User: The target is protein-disulfide reductase from Rotaria sordida.

Target sequence: MVMKWSDLLGESLIEVNARRDSNIYRYAPISELDNKVVAIYFAAHWCVPSQNLTPELSTCYTEVQSELQDRFEIVFVSLDEDEKSFNEYFQTMPWKAIPFSDRDRQKNLYEKFKLEGIPTLVVLSADGVLLNPDGCDDIDNKGSDAIRSWSK

Starting nanobody: QVQLVESGGGLVQAGGSLRLSCAASGFSLSTARAWWYRQAPGKEREWVAAIISSGDTTWYADSVKGRFTISRDNAKNTVYLQMNSLKPEDTAVYYCNVKDYINIYKYSTYWGQGTQVTVSA

The two are predicted to dock like this:
Amino acid sequence: MVMKWSDLLGESLIEVNARRDSNIYRYAPISELDNKVVAIYFAAHWCVPSQNLTPELSTCYTEVQSELQDRFEIVFVSLDEDEKSFNEYFQTMPWKAIPFSDRDRQKNLYEKFKLEGIPTLVVLSADGVLLNPDGCDDIDNKGSDAIRSWSK
Amino acid sequence: QVQLVESGGGLVQAGGSLRLSCAASGFSLSTARAWWYRQAPGKEREWVAAIISSGDTTWYADSVKGRFTISRDNAKNTVYLQMNSLKPEDTAVYYCNVKDYINIYKYSTYWGQGTQVTVSA
């Protein structure tokens, strides 16, 4: 494999903890991405197109979880400027994220994939091969079938 | 009256070449990122190639790397797909898609109507 997920995304990720009386985030080791297609979701709470896409993407993600949870994952990379905005936005998301404190990684990923704006959904195979430099239009056009198509 | 119009499709024998064009009118491609997609009969549409607004970075799906080249000519307001060493599995309708970023959080998206490419054995 030419690319390691840890080199790209760091050693651990976060996800919203379902239990109300525990920490708001569960820390997930990067190994939870092993053998999965990964969609890297660049978005921000202040961005109206991001706010519009996130519920649609969440519906698509949830619809395929019983089928694809072992083969597909979304990782949110926030362009929010403060942690309060990040926390408010990420709590609406059912997937994983890069910890907000890792601002250097957010900047490096934005530059690596030559982003020109948000929302952007970079889709990579389990081996790190680029499947689509921006899958947002696939989601808009095909919904959950976009995720199935990427995860073959 | 914004338009993207693909052209250059047709019938070609395996091993042959075609050059597709995607001409934009009603807006400038100079600030836009462009994609080629294709859809074969009975299959889902799939991404083929992409080029950033400056033209300096291009990406290709593995199935077409080394055979297809995406390019742009901003003076002609046109994006191209040069397709070499064509195979029957390249048979599809090819679509041009453009995303024009007004700023980092606002964009317009346009799609062409598609052009048929048929590669015979």

All structures and binding effects here are computed predictions, with none measured in a laboratory.

How does Ile52→Thr in the binder fare?

Reply: It is predicted to boost binding and becomes the incumbent. Either side chain at this CDR2 position only grazes target Lys114 and Glu116. Binder Glu44 gains contact with target Lys142, but the local contacts do not explain the improvement.

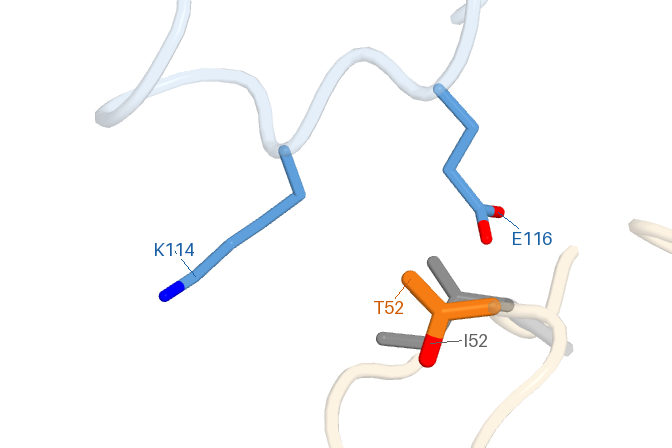
Ile52→Thr, with the old side chain gray, the new one orange, and target Lys114 and Glu116 blue. Here and below, any dashes link polar atoms that lie close in one sampled model; only those that persist from model to model count as bonds in the text.

User: What about Tyr101→His with Tyr105→Phe in CDR3?

Reply: This candidate is far inferior by the score. His101 keeps the tyrosine's contacts with target Glu116 and Gly117 and adds Ile118, while Phe105 trades target Cys47 and Ile118 for Trp46. Both substitutions remove a hydroxyl, but neither can be blamed individually.

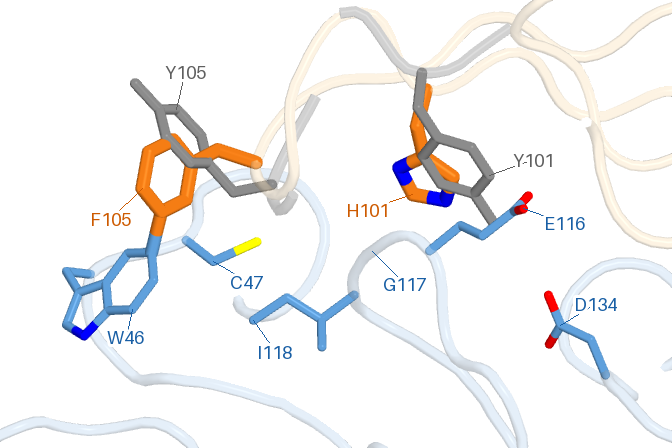
Tyr101→His and Tyr105→Phe near target Trp46, Cys47 and Glu116 to Ile118.

User: And Lys99→Ser with Tyr101→Arg?

Reply: The pair is predicted to diminish binding sharply, and no reliable pose emerges. Serine cannot reproduce the salt bridge from CDR3's Lys99 to target Asp134, and flexible arginine may replace the tyrosine ring poorly.

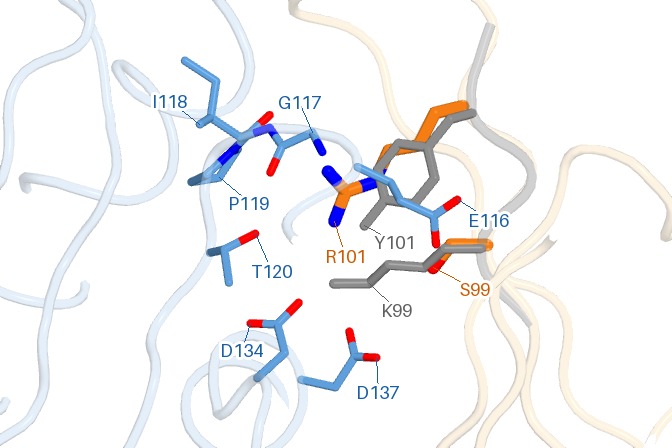
Lys99→Ser and Tyr101→Arg laid onto the earlier pose, near target Glu116, Gly117 and Asp134.

User: What does Asn103→Thr do?

Reply: It is inferior by the score, so the incumbent stays. Neither residue at this CDR3 position touches the target consistently, leaving the loss unexplained.

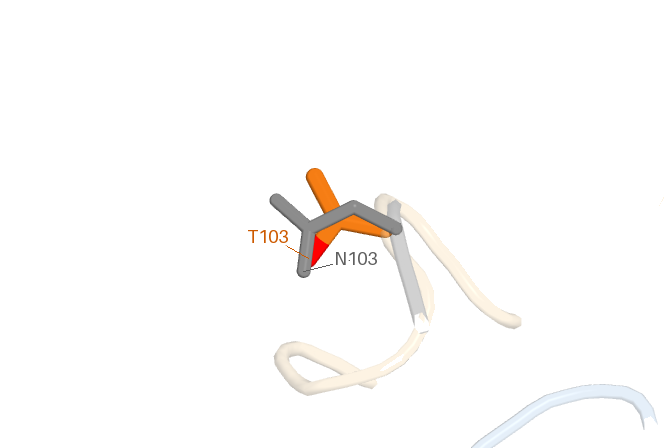
Asn103→Thr, with no target residue near enough to draw.

User: How about Tyr101→Asp with Tyr105→Ser?

Reply: They are predicted to diminish binding greatly, and the pose is uncertain. In the incumbent, Tyr101 rests on target Glu116 and Gly117, and Tyr105 on target Cys47 and Ile118. Small polar replacements probably sacrifice that packing, and aspartate may repel Glu116.

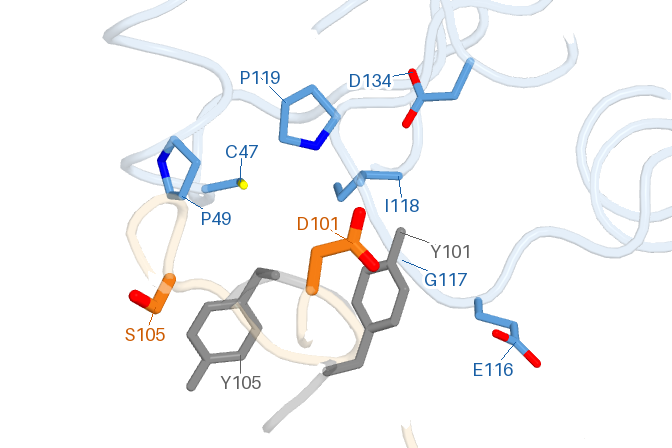
Tyr101→Asp and Tyr105→Ser near target Cys47 and Glu116 to Ile118.

User: What if Thr52→Ile accompanies Asn103→Thr?

Reply: That candidate is far inferior by the score. Position 52 still just brushes target Lys114 and Glu116, position 103 still lacks a steady partner, and binder Glu44 leaves target Lys142. The result agrees with the earlier single substitutions, which favor Thr52 and Asn103.

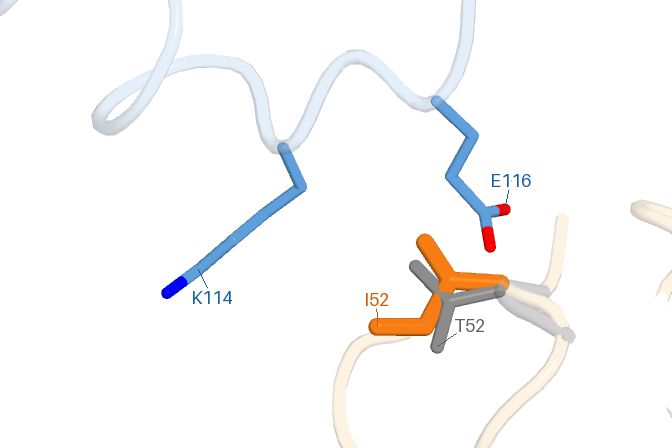
Thr52→Ile beside target Lys114 and Glu116.

User: And Leu29→Ile with Thr109→Lys?

Reply: Together they are predicted to boost binding, and both join the incumbent. Position 29 in CDR1 has no lasting target contact either way. In CDR3, Thr109 has none either, whereas the longer, positive lysine forms salt bridges with Asp137 and Asp140 on a target helix. That pairing is the likely reason, though no candidate isolates it.

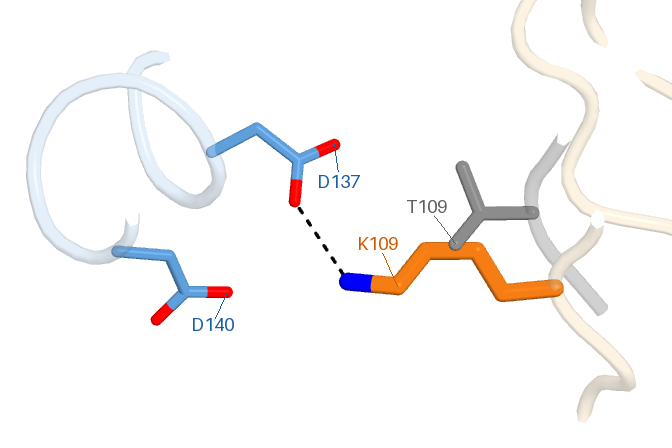
Thr109→Lys beside target Asp137 and Asp140.

User: What comes of Thr31→Asn with Ser108→Asp?

Reply: This candidate is superior by the score and becomes the incumbent. Neither position, in CDR1 and CDR3 respectively, engages the target steadily before or after. Binder Tyr105 gains contact with target Trp46, so an indirect effect on loop shape is possible.

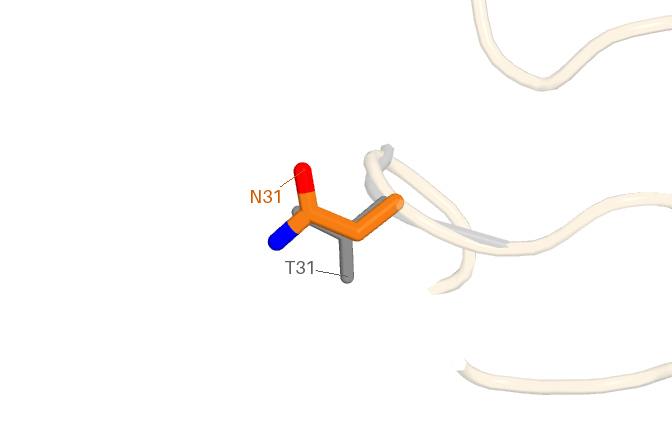
Thr31→Asn, with no target residue within drawing range.

User: How do Lys99→Asn and Tyr101→Asn fare?

Reply: They are far inferior by the score, with no dependable pose. Short, neutral amides probably replace neither the lysine's attraction to target Asp134 nor the ring's broad contact with target Glu116 and Gly117.

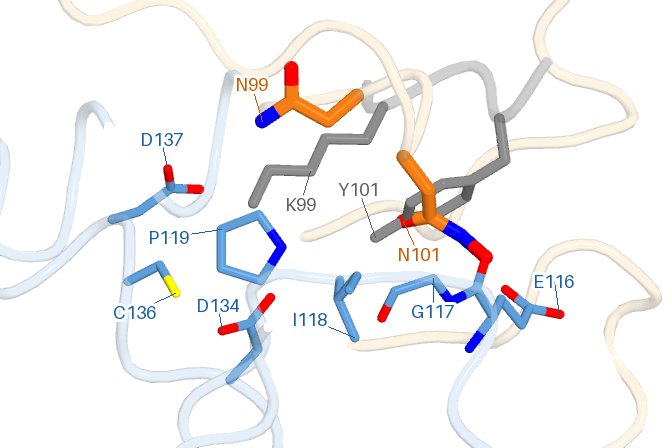
Lys99→Asn and Tyr101→Asn near target Glu116, Gly117 and Asp134.

User: What about Tyr101→Pro with Tyr107→Ile?

Reply: These substitutions are predicted to diminish binding steeply, and the binder cannot be placed with confidence. They remove the CDR3 rings that lie against target Glu116 and Gly117 and against target Pro49, respectively. Proline may also distort the loop's backbone.

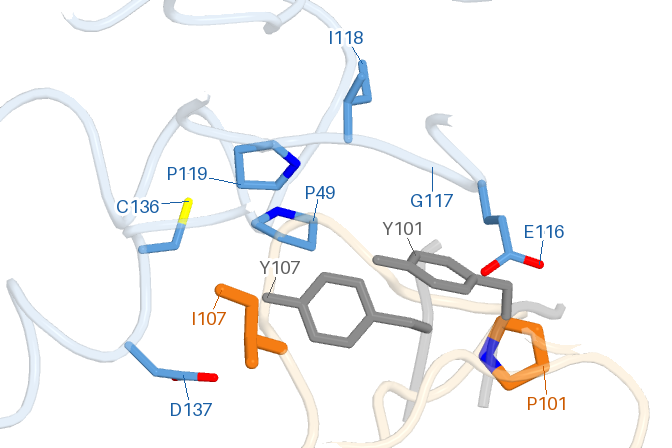
Tyr101→Pro and Tyr107→Ile laid onto the earlier pose, near target Pro49, Glu116 and Gly117.

User: And Ala50→Leu with Tyr105→Pro?

Reply: By the score, the pair is far inferior. In CDR2, leucine presses against target Pro133, which alanine scarcely reaches. However, Pro105 gives up the tyrosine's contact with target Trp46 and only skims Pro49, while binder Ile104 loses its backbone hydrogen bond to target Ile118. A rearranged CDR3 may outweigh the added packing.

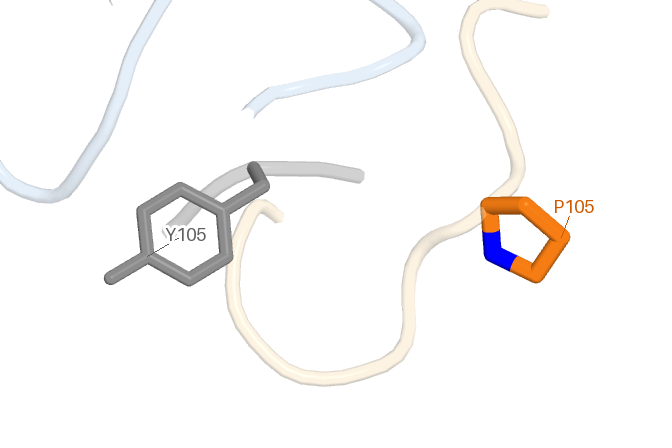
Tyr105→Pro, with the old binder laid onto the new pose and no target residue close enough to draw.

User: What happens with Asn97→Asp and Tyr101→Trp?

Reply: They are predicted to diminish binding markedly. Asn97 in CDR3 lightly touches target Asp137, so aspartate brings two negative charges together. Trp101 retains contact with target Glu116 and Gly117 and adds Ile118. Repulsion is a plausible cause, but the larger ring could contribute.

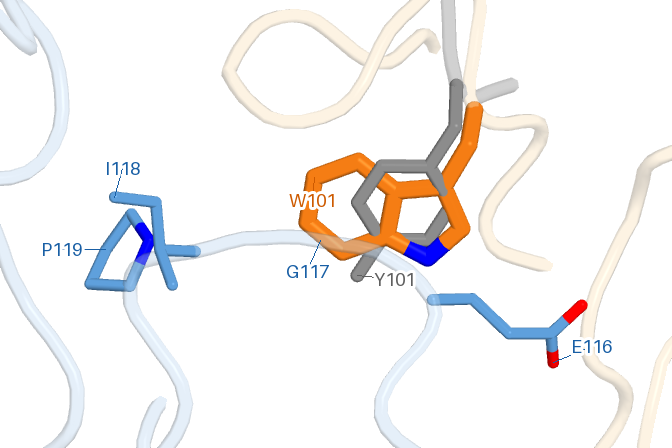
Tyr101→Trp beside target Glu116 to Pro119.

User: How about Thr52→Asp with Ser53→Arg in CDR2?

Reply: This candidate is far inferior by the score. Asp52 turns a glancing contact with target Lys114 into a salt bridge, but Arg53 loses serine's hydrogen bonds to target Glu116. Binder Arg33 also loses its salt bridge to that glutamate, suggesting that the substitutions disrupt a closely fitted polar network.

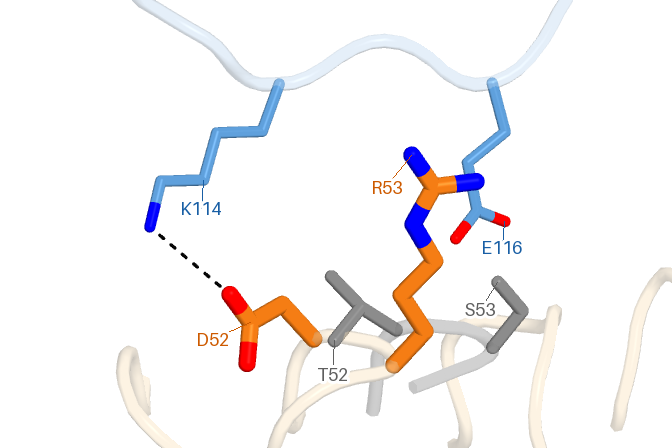
Thr52→Asp and Ser53→Arg beside target Lys114 and Glu116.

User: And Ser53→Asn with Tyr101→Asp?

Reply: The combination is predicted to diminish binding strongly and yields no trustworthy pose. Both original residues engage target Glu116. Asparagine may not fit serine's hydrogen-bond geometry, while aspartate would replace a packing ring with a repelling charge.

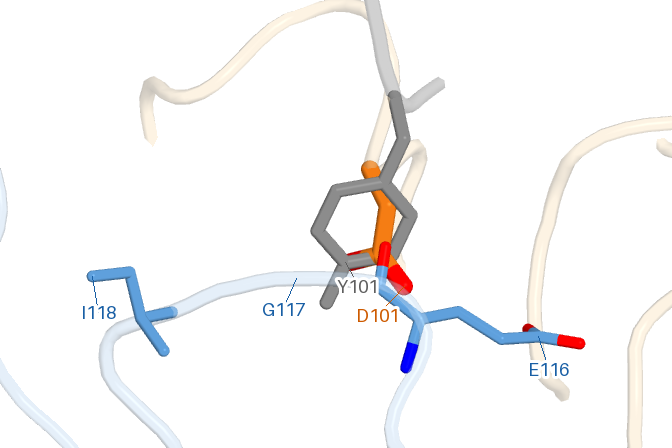
Tyr101→Asp beside target Glu116, Gly117 and Ile118.

User: What do Arg33→Ala and Ser53→Gly do?

Reply: They are far inferior by the score. In CDR1, alanine loses arginine's salt bridge to target Glu116 and its hydrogen bond to the backbone of target Lys114. Gly53 keeps the backbone hydrogen bond to Glu116 but lacks serine's hydroxyl. New contacts to that glutamate from binder Thr52 and Ser54 apparently cannot compensate.

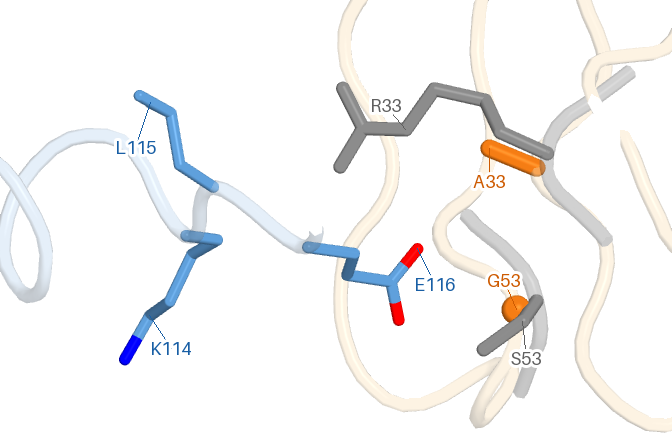
Arg33→Ala and Ser53→Gly near target Lys114, Leu115 and Glu116.

User: What about Tyr107→Ala?

Reply: It is predicted to diminish binding greatly. The tyrosine lies against target Pro49, whereas alanine makes no steady contact, and binder Trp59 also loses target Pro133. Aromatic rings often stack well on proline, which may explain the cost of this single substitution.

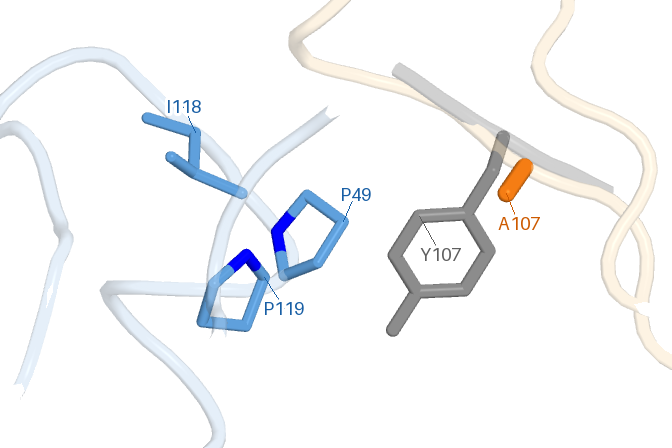
Tyr107→Ala near target Pro49, Ile118 and Pro119.

User: Which design is best overall?

Reply: The incumbent carrying Leu29→Ile, Thr31→Asn, Ile52→Thr, Ser108→Asp and Thr109→Lys. It is far superior to the start by the score, and its interface is confidently predicted.

Final sequence: QVQLVESGGGLVQAGGSLRLSCAASGFSISNARAWWYRQAPGKEREWVAAITSSGDTTWYADSVKGRFTISRDNAKNTVYLQMNSLKPEDTAVYYCNVKDYINIYKYDKYWGQGTQVTVSA

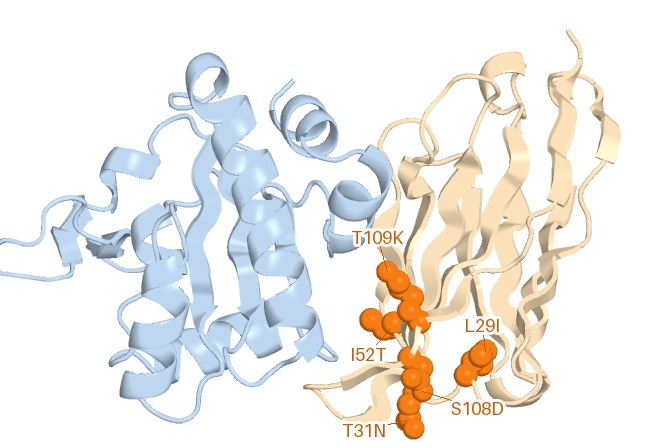
The final complex, with the target pale blue, the binder pale orange and side chains changed from the start as orange spheres.

User: What does this target want from a binder?

Reply: The predictions favor positive side chains facing its acidic residues: binder Arg33 at target Glu116, Lys99 at target Asp134, and Lys109 at target Asp137 and Asp140. A small hydrogen-bonding residue, binder Ser53, completes the network around Glu116.

They also favor aromatic packing, with binder Tyr107 on target Pro49, Tyr105 on target Trp46, and Tyr101 on target Glu116 and Gly117. The evidence is cleanest for Tyr107, since the other two change only in pairs. Binder Trp47 and Trp59 cover the area around target Pro133, and binder Ile104 pairs its backbone with target Ile118, though these three positions are untested. Binder Thr52 and Asn103 are preferred for reasons the contacts leave open.

The predictions argue against shrinking the contacting tyrosines, putting proline in their place, placing acids beside target Glu116 or Asp137, or gaining a new contact at the expense of the Glu116 network.